The surface that this binder covered consisted of a helix near the target's N terminus, bearing basic and aromatic side chains, the arginine- and glycine-containing loop that follows it, and a few acidic residues nearby. The target was the FAD assembly factor SdhE from Spongiibacteraceae, and the binder was a helical miniprotein of 93 residues. All structures and outcomes here were computed predictions, with nothing measured at the bench.

Target sequence: MYTENEIKRIYWGCRRGMLELDLVMVPFFEQRFRQLAERDQQRFVRLLECEDTQLFQWFLGKEQPEDADLAAIVEAINAFSKGTAP

Starting binder: MDARRYARRVRRIARALVRAAERDPGSPELRHRIAFFEDFGDIVEDFEDDEEAAAELFREFAERVRRYGLRGVPPSIAREIEDLIRDIERDLR

This is the structural model for those sequences.
Amino acid sequence: MYTENEIKRIYWGCRRGMLELDLVMVPFFEQRFRQLAERDQQRFVRLLECEDTQLFQWFLGKEQPEDADLAAIVEAINAFSKGTAP
Amino acid sequence: MDARRYARRVRRIARALVRAAERDPGSPELRHRIAFFEDFGDIVEDFEDDEEAAAELFREFAERVRRYGLRGVPPSIAREIEDLIRDIERDLR
């Protein structure tokens, strides 16, 4: 689905510059993105279009996405983070 | 814009940040800045022949640096970063 240059742009999209977001999104991308089904890869790319403050609230668990596709990928990210957290 | 020259400045700054971290290893903000600059330097190099893509990447880089600032960065390196960002912004208008 994605070319190598597209994958690099997606990786850059994970590097928000906000410490708290980068600690969640970058490890998930590095360890899971290439192994995701194409549908979930597309969900992740859509997620990157969201604002940093919204992403932060979803990753904290204080809010949930209304969109089912975004909710699915946020859940996968949060499950990954819980599985790798000390 | 001269993407190759700006990318070299980014990588030079990343190396300076690494040296600063060796003298102050407990700063998560500094480690985060190192990762940000190193990753950008590596990524943008692969787009140097695509003038539109490189310009977009540098615009995004500059915006993210300004948004989240330079907490934990030594003042001399922070000035280098601010000069770089200013130069990029001038080139991109």

The binder met the target with its second and third helices. From helix 2, H32 and F36 lay along the target's R15 to L19 stretch, while D39, F40, I43, D46 and F47 faced the target helix carrying K8, R9, Y11 and W12. From helix 3, E56, L57, E60 and F61 gathered around target R9 and W12, and R64 and Y68 reached the loop. Every substitution below was made in the binder, and each variant was compared with the baseline, the best design up to that point.

The first variant was F40->Y + Y68->K, and predicted affinity fell sharply. Y68 had rested against target G17 and M18 and hydrogen bonded to target D52, whereas lysine kept only a hydrogen bond to the G17 backbone. Tyrosine at 40 still touched target W12, but binder E60 lost its hold on that tryptophan and binder R64 no longer lay against target R16. Either substitution could have been responsible.

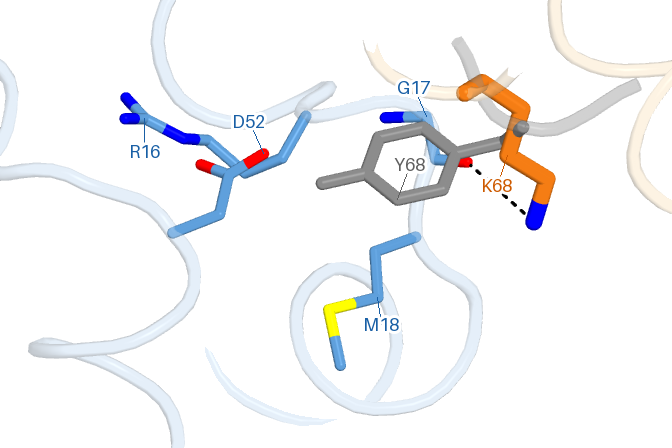
Y68->K beside target R16, G17, M18 and D52, with the old side chain in gray, the new one in orange and target residues in blue. The close-ups each come from a single predicted structure, whose polar contacts are dashed; some don't hold up in repeat predictions, and the text doesn't count them.

With R64->N + I81->V, the modelled interaction became much weaker. Arginine had stretched alongside target W12 and R16 and hydrogen bonded to the backbone of W12 and R15. The shorter asparagine managed only a bond to the R16 backbone, and binder H32, E56 and E60 each gave up some contact too. Position 81, in helix 4, had no steady contact with the target in either form, so R64->N was the likelier cause.

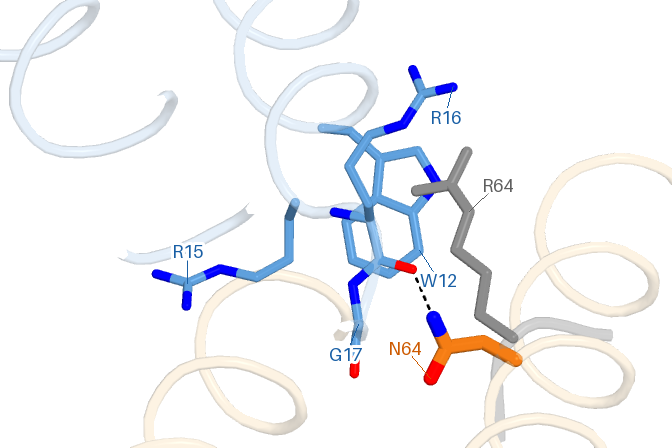
R64->N with target W12, R15, R16 and G17.

The calculation disfavored F36->I + G41->A. The phenylalanine ring had spanned target W12, R15 and G17, while isoleucine reached only R15. Neither glycine nor alanine at 41 engaged the target, which suggested that the loss came from removing a ring broad enough to bridge helix and loop.

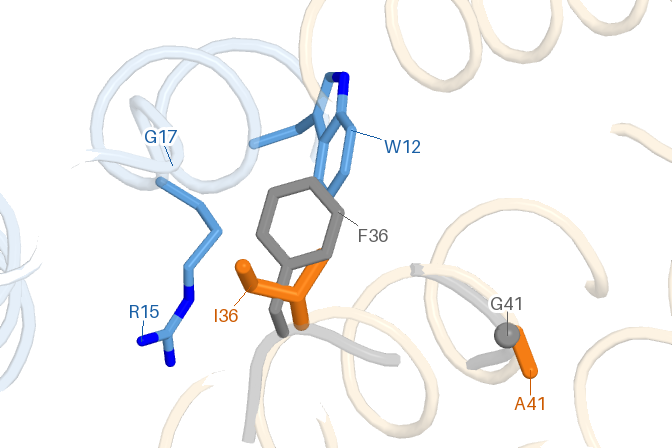
F36->I + G41->A near target W12, R15 and G17.

For F40->V + L57->Y, predicted affinity fell. Valine still touched target W12, and tyrosine lay against target R9 and W12 as leucine had, so the contacts offered no explanation. A smaller side chain at 40 or a buried hydroxyl at 57 might each have fitted less well.

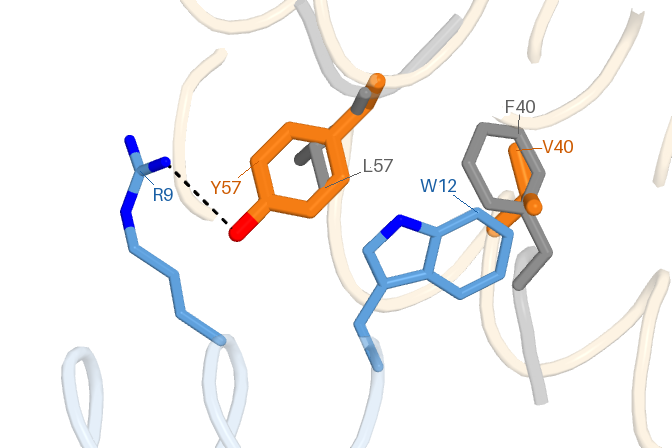
F40->V + L57->Y around target R9 and W12.

F36->V, on its own, made the modelled interaction far weaker. Valine retained target R15 but lost W12 and G17, and binder L57 and E60 also stopped pressing against W12. The ring at 36 thus appeared to help seat the target's tryptophan among its other binder neighbors.

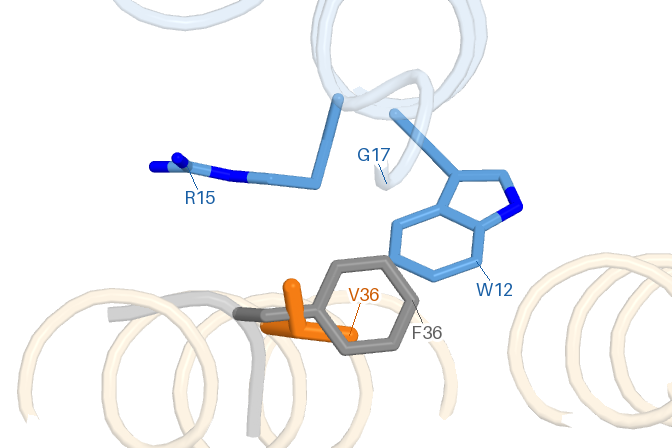
F36->V with target W12, R15 and G17.

H32->K was strongly disfavored by the calculation. Histidine had nestled against target G17, M18, L19 and D22 and formed a hydrogen bond to D22. Lysine might seem a natural partner for an aspartate, but the variant could not be placed reliably on the target, so its contacts were unknown. A flexible chain may have been a poor replacement for a compact, flat ring.

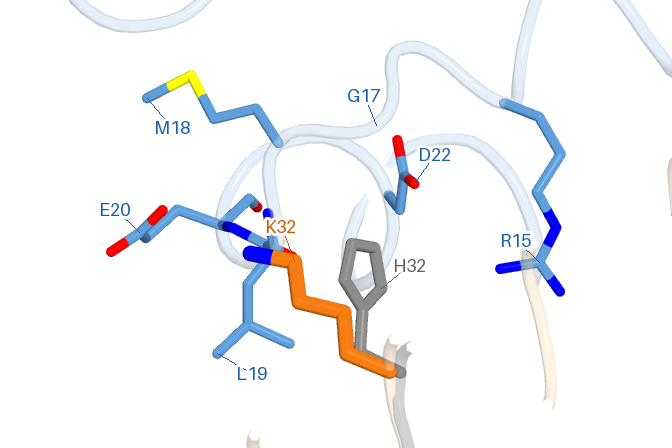
H32->K laid onto the earlier design's pose, with target G17, M18, L19 and D22.

Predicted affinity dropped with F47->Q + L57->I. F47 had covered target N5, K8 and R9, and glutamine made no lasting contact there. Isoleucine kept leucine's partners, target R9 and W12. Binder I43 shifted from target Y11 toward K8, while H32 slipped off target M18 and E60 loosened against W12. Aromatic rings sit well on the long stems of lysine and arginine, so losing F47 was a plausible cause, though it was not isolated.

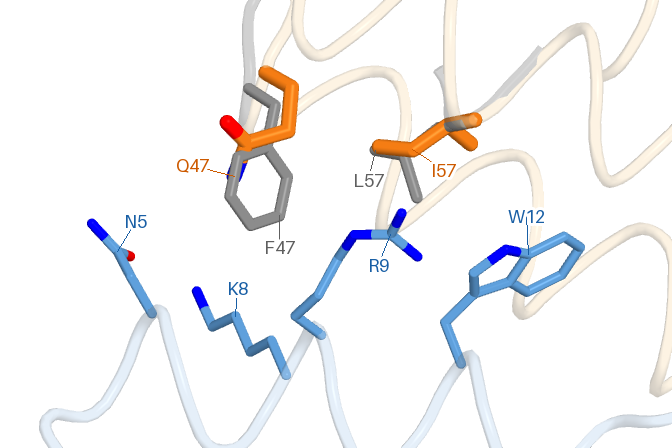
F47->Q + L57->I near target N5, K8, R9 and W12.

H32->V + F36->N gave a weaker modelled interaction. Valine still touched target G17 and L19, but it lost M18 and could not hydrogen bond to D22. Asparagine at 36 reached only target R15, and binder E60 no longer leaned on target W12. Both rings facing the loop had been removed together, so the cost could not be divided between them.

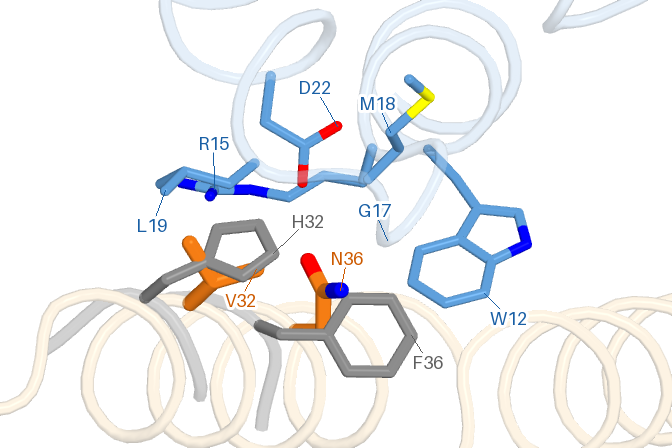
H32->V + F36->N with target W12, R15, G17, M18, L19 and D22.

The pair F40->Y + E56->D brought a large fall in predicted affinity. Tyrosine remained against target W12 and aspartate kept the salt bridge to target R9, yet R9 lost its contact with binder L57 and its salt bridge to binder E60. The shorter acid may have drawn the arginine away from them. Both variants containing F40->Y had fared very poorly, which also cast suspicion on the added hydroxyl without proving it harmful.

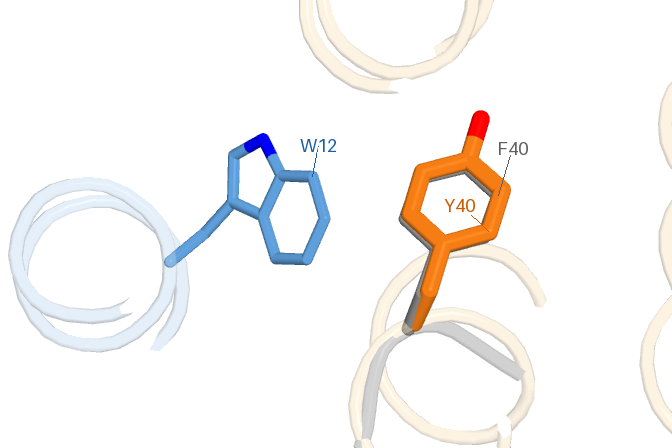
F40->Y beside target W12.

With A53->E + L57->F, predicted affinity rose. Alanine at 53 had made no steady contact, whereas glutamate formed a salt bridge with target R9, which in turn left binder E56 and F47. Phenylalanine at 57 touched target R9 and W12, as leucine had, but offered them a broader nonpolar face. The gain could have come from a better placed acid, from the ring, or from both. This variant became the baseline, and both substitutions were carried forward.

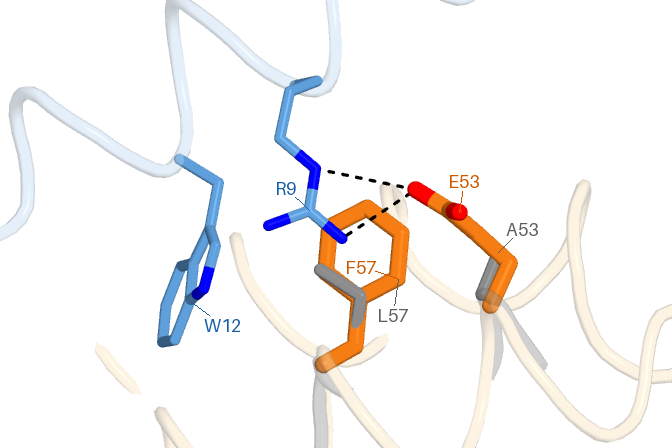
A53->E + L57->F with target R9 and W12.

R64->N was then made alone, and the modelled interaction weakened greatly. Arginine's bonds to the backbone of target W12 and R15, and its contact along W12 and R16, again gave way to a bond to the R16 backbone. This substitution was therefore enough for a large loss. Even beside a positively charged loop, arginine seemed to suit the site, probably because its long side chain could deliver hydrogen bond donors to backbone carbonyls.

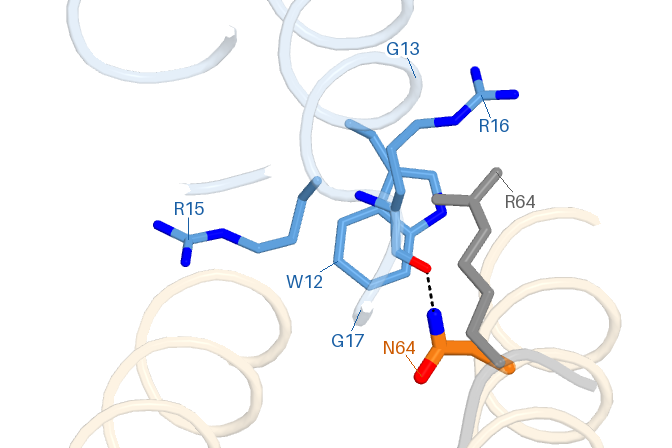
R64->N with target W12, G13, R15, R16 and G17.

D46->A was favored by the calculation. Aspartate had touched target K8 and formed a salt bridge with it, and alanine kept the touch without the charge pair, so the contacts alone did not explain the gain. An exposed salt bridge often contributes little once the cost of shedding water is paid, and alanine stabilizes a helix better than aspartate does. Either effect may have applied. The substitution joined E53 and F57 in the new baseline.

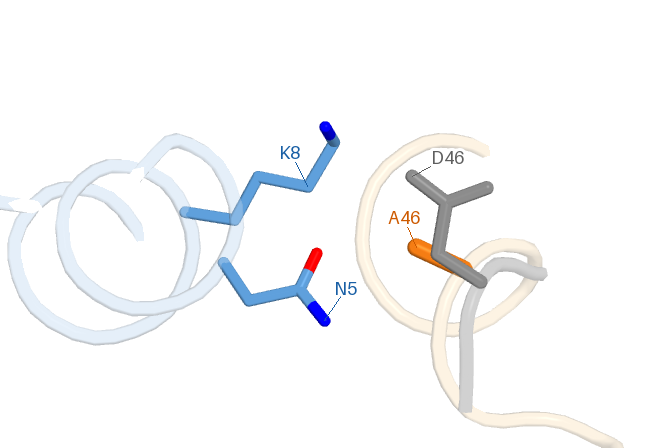
D46->A next to target N5 and K8.

R64->N + Y68->A lowered predicted affinity steeply. Asparagine held only the backbone of target R15, and alanine touched target G17 while giving up M18 and the hydrogen bond to D52. Binder I43 also parted from target Y11, and E60 eased away from W12. Since R64->N was very costly by itself, this variant said little about position 68.

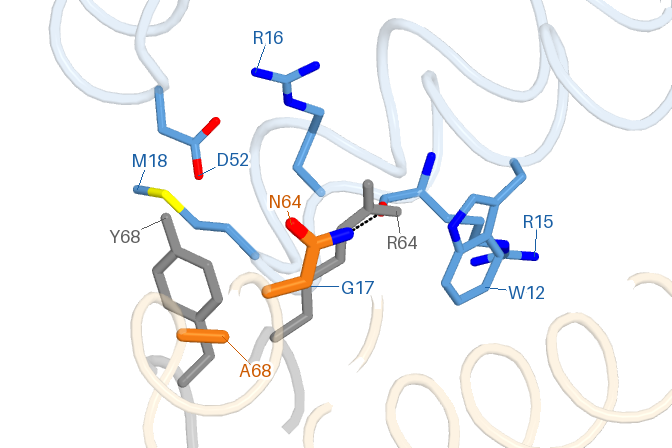
R64->N + Y68->A with target W12, R15, R16, G17, M18 and D52.

Y68->A alone also left the modelled interaction much weaker. Alanine only grazed target G17 and reached neither M18 nor D52. Tyrosine apparently did two jobs here: its ring covered the loop where glycine leaves the backbone exposed, and its hydroxyl extended to the aspartate.

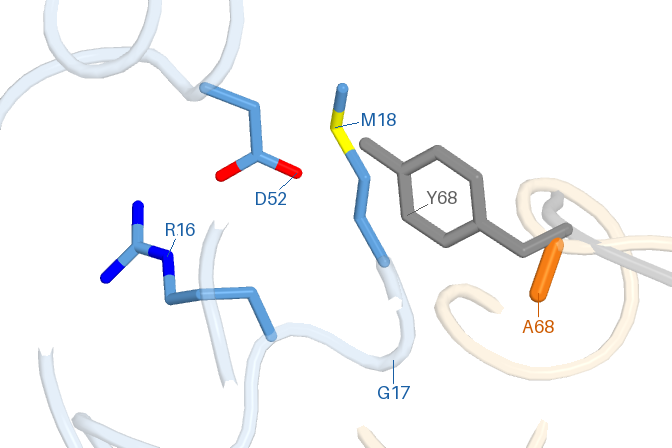
Y68->A near target R16, G17, M18 and D52.

The calculation heavily disfavored A54->V + R64->N. Position 54 stayed clear of the target, and asparagine at 64 was once more reduced to a bond with the backbone of target R16. Binder D39 gained a contact with target W12, but I43 lost target Y11, and A46 and F47 lost target K8. The known cost of R64->N could account for the result, leaving the effect of valine unresolved.

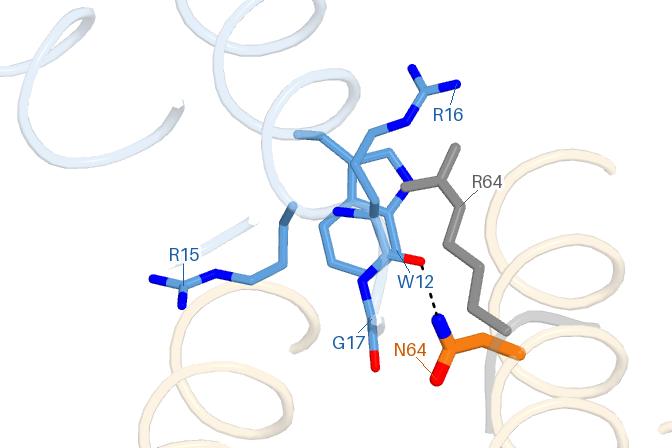
R64->N among target W12, R15, R16 and G17.

Predicted affinity fell with F36->I as a single substitution. Isoleucine stayed against target R15 and let go of W12 and G17, showing that this change carried a cost without G41->A. The loss was milder than with valine, perhaps because isoleucine filled more of the vacated space, although the two were tested on different baselines.

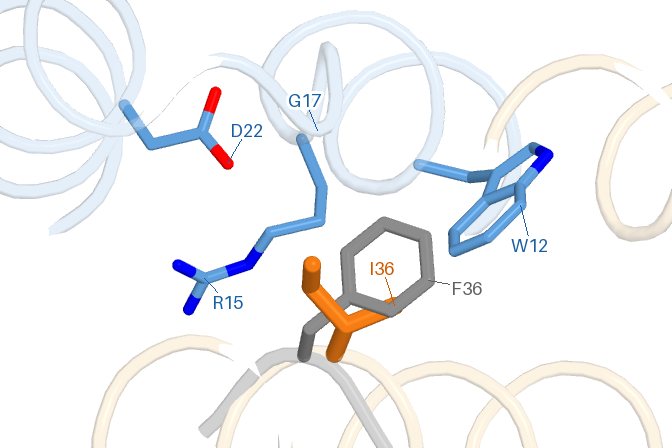
F36->I with target W12, R15, G17 and D22.

For F36->I + R67->K, the modelled interaction was weaker. Isoleucine again reached only target R15, and binder E60 lost its close fit against target W12. In the baseline, R67 of helix 3 formed a salt bridge with target D52, and lysine preserved it. The missing ring at 36 was a sufficient explanation, with no clear sign of an effect from lysine.

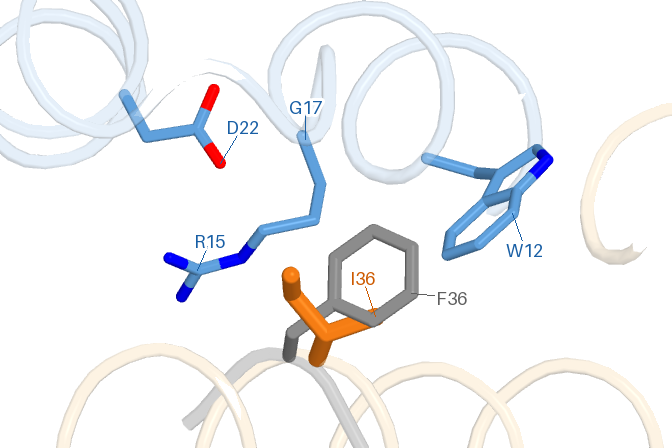
F36->I near target W12, R15, G17 and D22.

D39->S caused a large drop in predicted affinity. Aspartate had lain against target Y11, hydrogen bonded to it and formed a salt bridge with target R15, despite sitting near the like charge of target E30. Serine touched and hydrogen bonded to R15 but lost both the charge pair and Y11. Binder I43 also left Y11, A46 and F47 left target K8, and F47 moved onto target R9. Any relief from repulsion seemed small beside the loss of an acid that tied the target's helix and loop together.

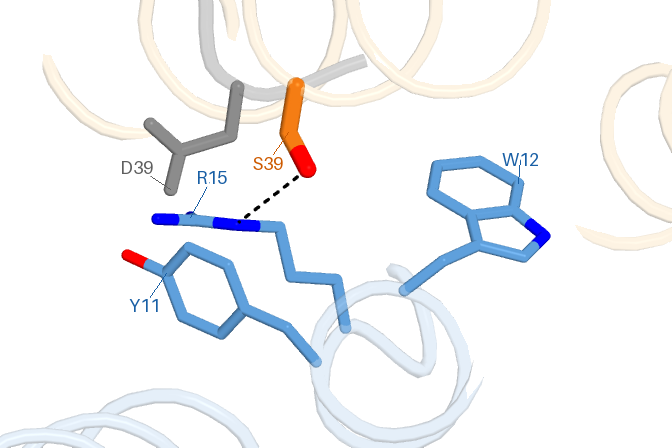
D39->S with target Y11, W12 and R15.

The best design overall was the starting binder with D46->A + A53->E + L57->F. Its predicted affinity was far above that of the start, and its interface was modelled with confidence.

Final binder: MDARRYARRVRRIARALVRAAERDPGSPELRHRIAFFEDFGDIVEAFEDDEEEAAEFFREFAERVRRYGLRGVPPSIAREIEDLIRDIERDLR

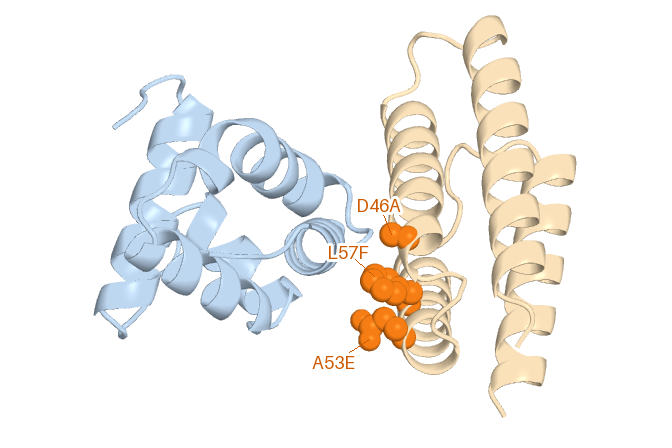
The whole final complex, with the target in pale blue, the binder in pale orange and the side chains that differ from the start as orange spheres.

For this target, the predictions favored a binder that enclosed target W12 and gripped the adjoining loop. The clearest preferences were for phenylalanine at binder position 36 to span W12 and the loop, aspartate at 39 for target Y11 and R15, arginine at 64 for the target backbone, and tyrosine at 68 for target G17, M18 and D52. Shortening any of these lowered predicted affinity. Histidine at 32, facing the loop and target D22, was much preferred to lysine. Binder F40, I43, F57, E60 and F61 completed the wall around W12, and R67 paired with target D52, although their separate contributions were not established.

Near target R9, the calculation favored glutamate at 53 together with phenylalanine at 57. Near target K8, it preferred alanine at 46 to a salt-bridging aspartate, so opposite charge alone was an unreliable guide. It argued against trading the interface rings for small or flexible side chains and, more tentatively because these came only in pairs, against tyrosine or valine at 40 and glutamine at 47.